# Mutating an antibody Fv against alanine–tRNA ligase

The target is alanine–tRNA ligase from Enterobacteriaceae, possibly a single domain of it.

Target sequence: MLATVAEGKVSLIAGVSKDVTDRVKAGELIGMVAQQVGGKGGGRPDMAQAGGTDAAALPAALASVKGWVSAKLQ

Starting Fv, numbered sequentially along each chain: VH: EVQLVESGGGLVQPGGSLRLSCATSGFTFSLDQMSWVRQPPGKALEWLGFIRNIVEDETTEYSASVKGRFSISRDNSQSILYLQMNTLRAEDSATYYCARSAIGFYAFDYWGQGTSVTVSS VL: DIVMTQSPSSLAVSAGEKVTMSCKSSQSYPPDNNGKLDVAWYQQKPGQSPKLLIYWNKNRESGVPDRFTGSGSGTDFTLTINGVQAEDLAVYYCKQDYSPYTFGGGTKLELK

Backbone model:
Amino acid sequence: MLATVAEGKVSLIAGVSKDVTDRVKAGELIGMVAQQVGGKGGGRPDMAQAGGTDAAALPAALASVKGWVSAKLQ
Amino acid sequence: EVQLVESGGGLVQPGGSLRLSCATSGFTFSLDQMSWVRQPPGKALEWLGFIRNIVEDETTEYSASVKGRFSISRDNSQSILYLQMNTLRAEDSATYYCARSAIGFYAFDYWGQGTSVTVSS
Amino acid sequence: DIVMTQSPSSLAVSAGEKVTMSCKSSQSYPPDNNGKLDVAWYQQKPGQSPKLLIYWNKNRESGVPDRFTGSGSGTDFTLTINGVQAEDLAVYYCKQDYSPYTFGGGTKLELK
Repeated sequence: MLATVAEGKVSLIAGVSKDVTDRVKAGELIGMVAQQVGGKGGGRPDMAQAGGTDAAALPAALASVKGWVSAKLQ
Repeated sequence: EVQLVESGGGLVQPGGSLRLSCATSGFTFSLDQMSWVRQPPGKALEWLGFIRNIVEDETTEYSASVKGRFSISRDNSQSILYLQMNTLRAEDSATYYCARSAIGFYAFDYWGQGTSVTVSS
Repeated sequence: DIVMTQSPSSLAVSAGEKVTMSCKSSQSYPPDNNGKLDVAWYQQKPGQSPKLLIYWNKNRESGVPDRFTGSGSGTDFTLTINGVQAEDLAVYYCKQDYSPYTFGGGTKLELK
């Protein structure tokens, strides 16, 4: 997961290795993060992108990724 | 600072071709979706097409008015956007702008200053 | 293609007045995350390139004064200027954000 902030806009990119896309989809991950930053997005199972408007929420949104991915891999 | 500068406009005869360039700086060009928009003198803005970013495999889409005649490409190593215009008609006479959209957004947050194209015998 | 119809085509107002302009779409269901149409608003001053004012219907771009307010959803979208100033003389365009993107015909704002 990569994120940038510019002029109050949050931009997000997520990638998932194709050999695990049956368990973790980039579009679901990007949606989970985007919702926390007041945004939306989508993509393919292996690559997705999103925008958001709440830069202050970004650190907590990024911190949630590891737990979410771990839950999906179990 | 973000800059977009169009060039390559001029006078061309009907049926002719012209290639416009949009030189960019101040941002990571390959991560942004880029569009071309035109405006005939005294008329409304018309979106012509875009080229997607590298995350979306740089695919293109076009308006019906130019599909099959115009082609958008990008050179990410030089940070240049191109518009190839073929089979030009009088109604293609306009100011041509390039515009960018930040990743995850589709509004045009930066615009060039435009280059003028006149199609006339 | 989604048609964007702007009204009025032009209007003249005095400085300090509230201005509301309309943008209506021919369809309400572009495919995005929520199946909602997103609209951006642009200002074009005479002799200048367009400038983004509002994105995602209601979000002001950085550096845009608070007097500019975007609203609406579905097929009806509105740009409001609360207390028009002299520098607001421009043509205002809406654009829907579902490819193929389409602009409205514009609303020309004149002062006096």

All structures and binding effects here, however plausible, are computed rather than measured.

## Round 1: VH I103S + VL D38E + VL W56R

This triple mutation is predicted to weaken binding greatly. In the starting design, our first template, VH Ile103 packs against target Ser11, Ile13 and Gln49, VL Asp38 pairs with target Lys40, and VL Trp56 covers a glycine-rich patch. The variant cannot be placed reliably. Losing two hydrophobic side chains is a plausible cause, but the three effects cannot be separated.

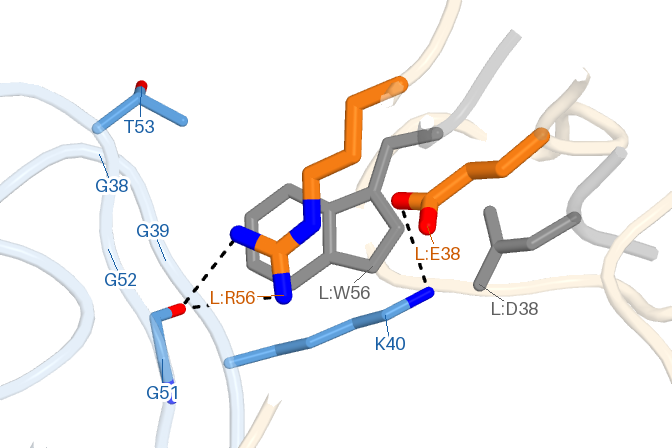
VL W56R and D38E near target Gly39, Lys40 and Gly51, with old side chains gray, new ones orange and target residues blue. In every panel, a dashed line is a polar contact in that particular model; some don't hold up in repeat predictions, and the text doesn't count them.

## Round 2: VH L31Y

In CDR-H1, L31Y sharply weakens modelled binding. VH Leu31 only grazes target Ile13, yet tyrosine leaves no dependable binding mode, perhaps because its ring needs more room.

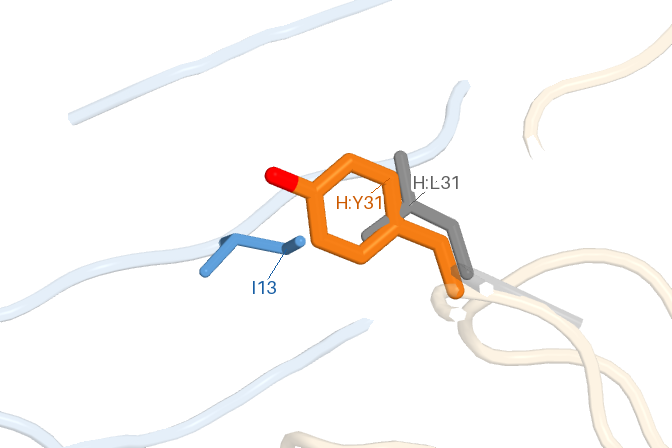
VH L31Y beside target Ile13.

## Round 3: VH L31M + VH N53H + VL E61W

With these mutations, binding is expected to fall far below the template's. VH Asn53 hydrogen-bonds to target Gln49, and VL Glu61 forms a salt bridge with target Lys9 despite lying near target Glu7. Disrupting either bond could matter, but the variant's structure is too uncertain to tell.

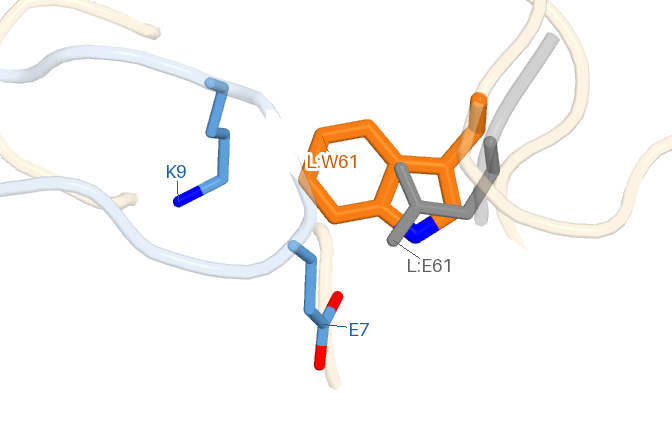
VL E61W beside target Glu7 and Lys9.

## Round 4: VH Y110D

For Y110D, predicted affinity is about flat, and the template stays. VH Tyr110 hydrogen-bonds to target Glu7, whereas aspartate makes no lasting contact, suggesting that this bond contributes little.

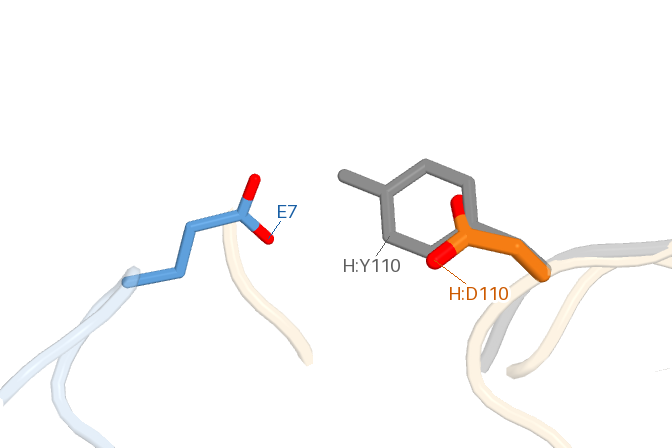
VH Y110D beside target Glu7.

## Round 5: VH Y106W

Y106W is predicted to weaken binding. Neither tyrosine nor tryptophan consistently touches the target from this CDR-H3 position, so contacts do not explain the loss.

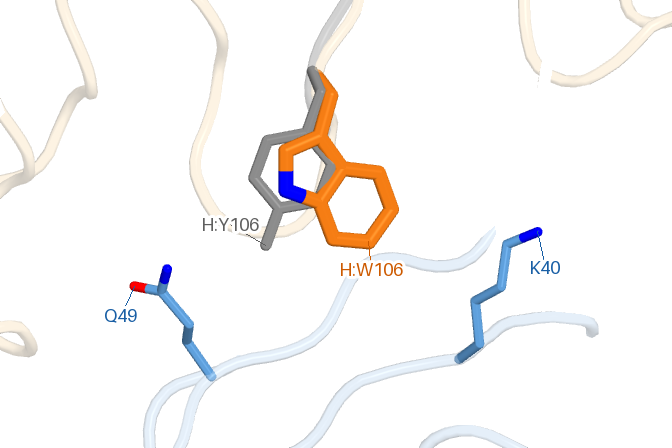
VH Y106W with target Lys40 and Gln49.

## Round 6: VH I103F

In CDR-H3, I103F greatly reduces computed binding. VH Ile103 hydrogen-bonds through its backbone to target Ser11 while its side chain rests on the target's strands. Phenylalanine yields no trustworthy pose, possibly because a rigid ring fits that space poorly.

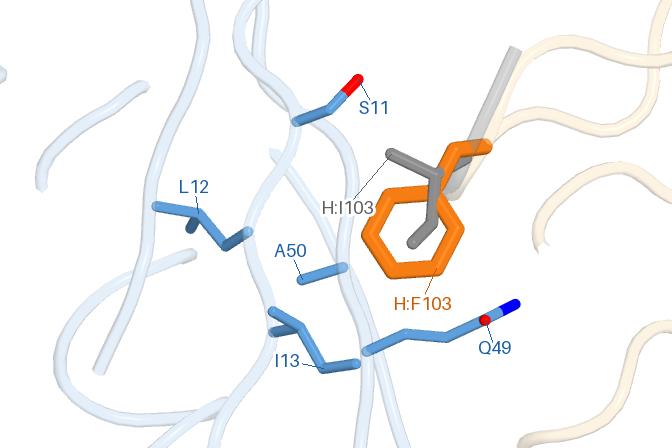
VH I103F among target Ser11, Ile13 and Gln49.

## Round 7: VH A102P + VH I103L

Once this pair is introduced, binding is expected to drop steeply. VH Ala102 just brushes target Ser11, next to the well-packed VH Ile103. Proline restricts the backbone and leucine shifts the side-chain branch, which together may distort the loop in this template, though no reliable complex emerges to confirm it.

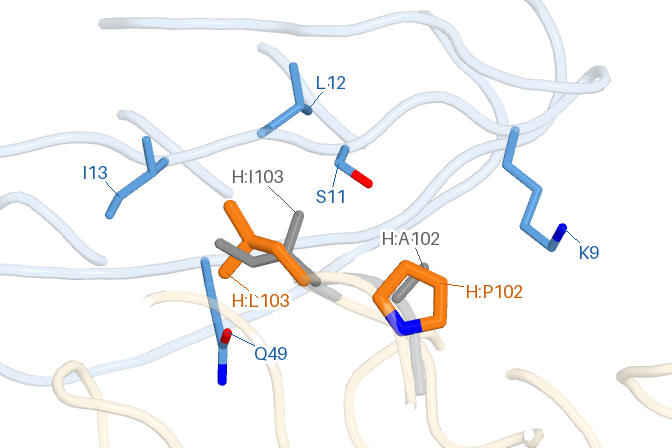
VH A102P and I103L near target Ser11, Ile13 and Gln49.

## Round 8: VH D57Y

For D57Y, predicted affinity is sharply down. VH Asp57 forms a salt bridge with target Arg44, which neutral tyrosine cannot reproduce. The variant finds no convincing placement, suggesting that the charge pair helps anchor CDR-H2.

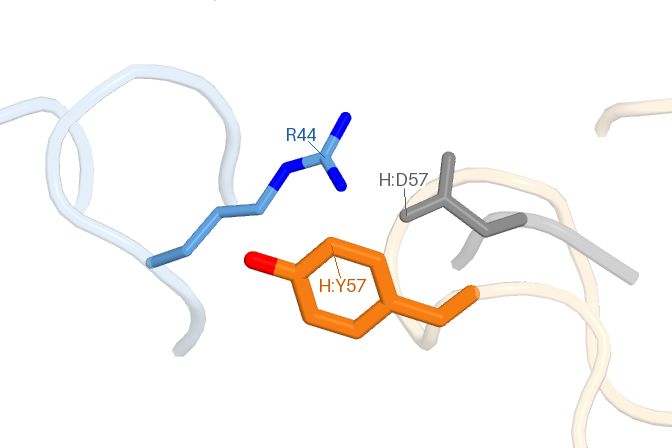
VH D57Y beside target Arg44.

## Round 9: VH A102L + VL Y55P

These two mutations are predicted to weaken binding severely. Leucine adds bulk near target Ser11, while proline removes the framework ring of VL Tyr55, which lies against target Lys9 and Thr53. The pose becomes uncertain, and either mutation could be responsible.

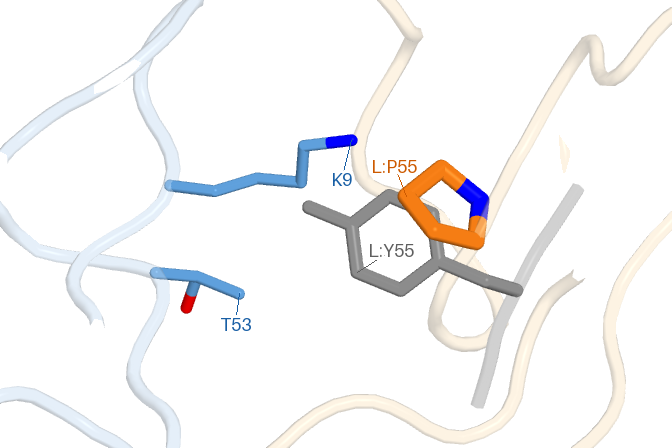
VL Y55P beside target Lys9 and Thr53.

## Round 10: VL Y55K

In the framework, Y55K alone greatly weakens modelled binding. The complex is again poorly defined. Lysine probably sacrifices the tyrosine's packing while bringing a repelling positive charge toward target Lys9.

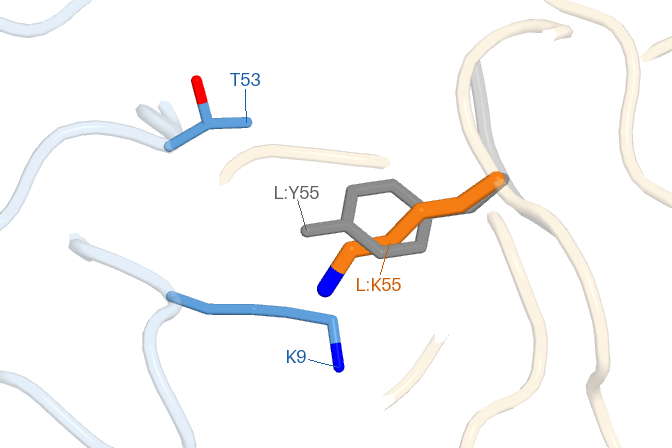
VL Y55K laid onto the template's pose, beside target Lys9 and Thr53.

## Round 11: VH Y106D

With Y106D, binding is expected to increase, and the variant becomes the template. Neither residue holds a persistent target contact, so the cause is unclear. Since tryptophan fares worse here, a small or acidic side chain may better suit the loop or the target's basic residues.

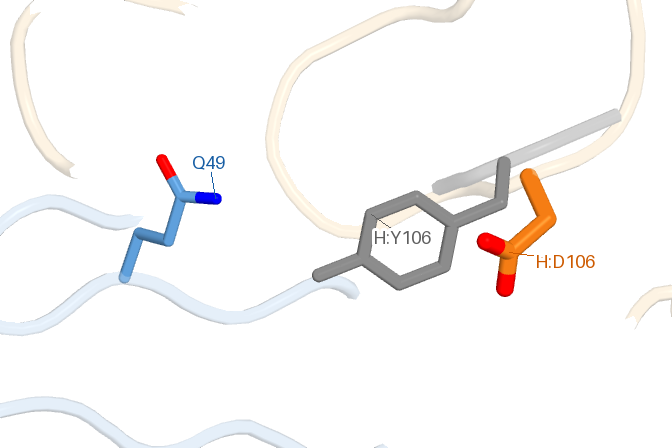
VH Y106D with target Gln49.

## Round 12: VH F105Y

For F105Y, predicted affinity is far down. VH Phe105 sits against target Lys9, Gly51 and Gly52. Tyrosine adds hydrogen bonds to the backbone of target Val10 and Gly52 but loses the packing on Gly52. Those bonds may not repay the cost of stripping water from a hydroxyl and fitting it in.

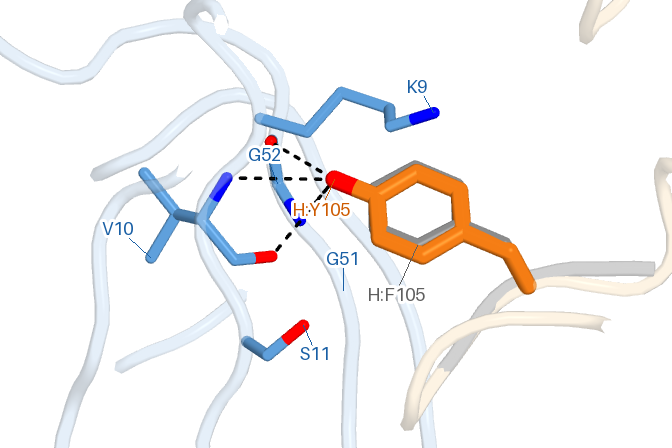
VH F105Y among target Lys9, Val10, Gly51 and Gly52.

## Round 13: VH V55I + VL K36N

This pair leaves predicted binding essentially unchanged and is not kept. Like valine, VH Ile55 contacts target Ile13, Met47 and Gln49 and makes a backbone hydrogen bond to Arg44. VL Asn36, unlike the unengaged lysine, bonds to the backbone of target Gly38, and VL Asn34 gains contacts with target Gly38 and Gly39. Extra contacts need not improve a design.

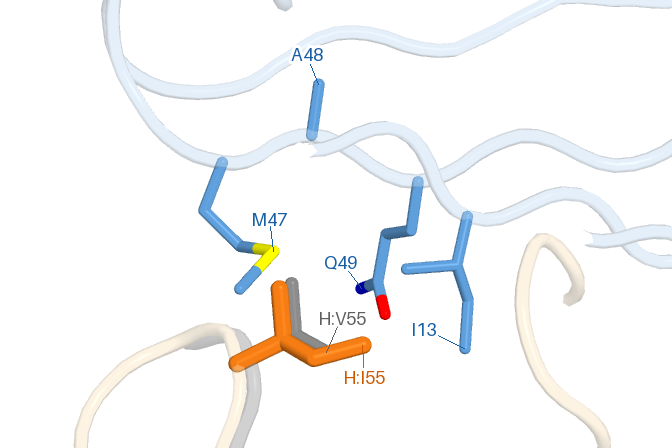
VH V55I among target Ile13, Met47 and Gln49.

## Round 14: VH I103L + VH D109S

Within CDR-H3, I103L + D109S strengthens modelled binding, and both enter the template. VH Leu103 retains isoleucine's backbone bond and packing partners. VH Ser109 only skims target Lys9, giving up the salt bridge that aspartate makes in the preceding template. These contacts do not explain the gain, and neither mutation can be credited alone. Still, leucine, part of the losing pair in round 7, is tolerated here.

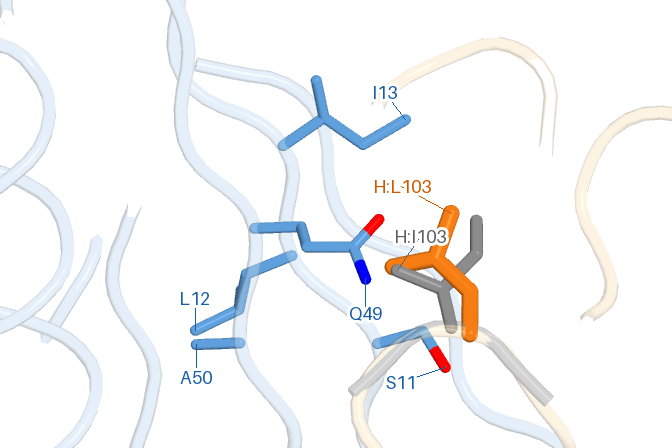
VH I103L among target Ser11, Ile13 and Gln49.

## Round 15: VH G104Y + VH Y110N

With both mutations, binding is expected to decline greatly. VH Gly104 lightly touches target Lys40 and Gln49 through Gly51, whereas tyrosine engages target Gly41, Gly42 and Gln49. VH Asp106 gains a salt bridge to target Lys40, but VH Val55 loses target Ile13, VH Glu56 loses target Gln49, and VH Asn110 lacks tyrosine's hold on target Glu7. Given round 4, displacement of CDR-H2 by the new ring seems the likelier cause, although G104Y is not tested alone.

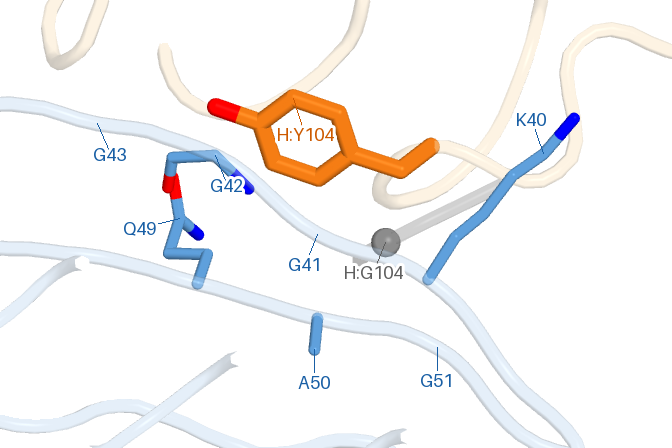
VH G104Y near target Gly41, Gly42 and Gln49.

## Round 16: VH L103S

For L103S, predicted affinity is steeply down. Serine keeps the backbone bond to target Ser11 and adds a hydrogen bond to target Gln49, but leucine's packing disappears. New contacts from VH Leu31 to target Ile13 and VH Val55 to target Ala48 do not compensate, suggesting that this site needs nonpolar bulk.

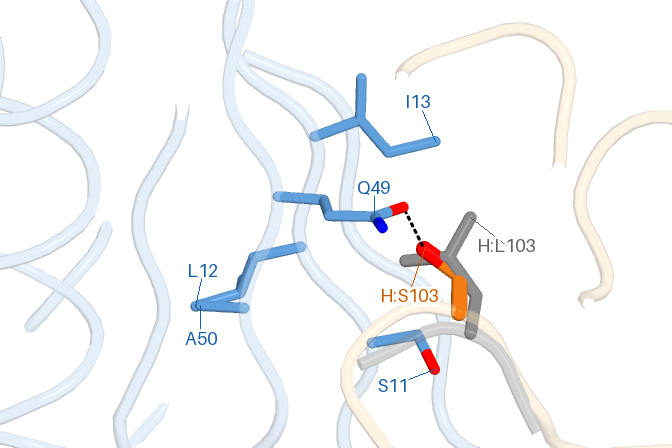
VH L103S among target Ser11, Ile13 and Gln49.

## Round 17: VH A102P + VL Y29L + VL K36P

This combination is predicted to strengthen binding, and all three mutations carry forward. Where lysine has no stable contact, VL Pro36 rests on target Gly39 and Lys40 and makes a backbone hydrogen bond to Lys40. VL Asp38 now packs against that lysine too. VH position 102 and VL position 29 have no lasting contact before or after. A better seated CDR-L1 may explain the gain, but no variant isolates it.

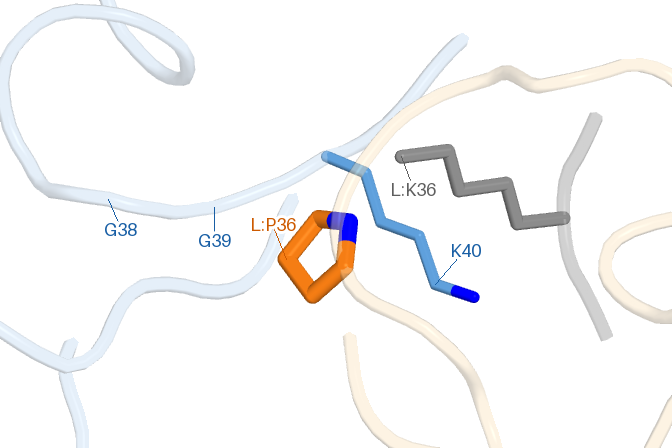
VL K36P near target Gly38, Gly39 and Lys40, with the old binder laid onto the new pose.

## VH A102P + I103L + Y106D + D109S with VL Y29L + K36P

The round 17 design is the best overall, with far stronger predicted binding than the start. It includes both mutations rejected in round 7, so their effect appears to depend on the surrounding sequence.

Final sequence: VH: EVQLVESGGGLVQPGGSLRLSCATSGFTFSLDQMSWVRQPPGKALEWLGFIRNIVEDETTEYSASVKGRFSISRDNSQSILYLQMNTLRAEDSATYYCARSPLGFDAFSYWGQGTSVTVSS VL: DIVMTQSPSSLAVSAGEKVTMSCKSSQSLPPDNNGPLDVAWYQQKPGQSPKLLIYWNKNRESGVPDRFTGSGSGTDFTLTINGVQAEDLAVYYCKQDYSPYTFGGGTKLELK

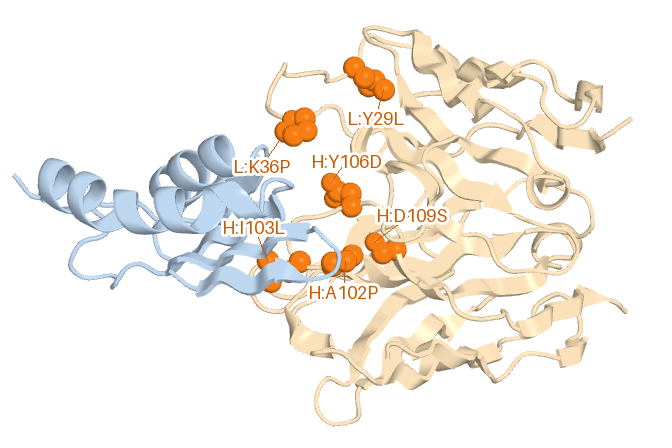
The final complex, with the target pale blue, the binder pale orange and side chains that differ from the start as orange spheres.

## What this target wants from a binder

The predictions favor nonpolar packing on the target's strands: valine or isoleucine at VH 55, and leucine or isoleucine at VH 103, against target Ile13 and Gln49. They also favor keeping the rings of VH Phe105, VL Tyr55 and VL Trp56 over the surface formed by target Lys9 and Gly51 through Thr53.

Around this core, the preferred design pairs VH Asp57, VL Asp38 and VL Glu61 with target Arg44, Lys40 and Lys9, respectively, while VH Asn53 and Glu56 hydrogen-bond to target Gln49. Aspartate is favored over aromatics at VH 106, and VL Pro36, at least in combination, suits the surface at target Gly39 and Lys40.

The predictions discourage serine or phenylalanine at VH 103, tyrosine at VH 31, 57 or 105, lysine at VL 55 and probably bulk at VH 104. Above all, they disfavor trading close packing for extra hydrogen bonds.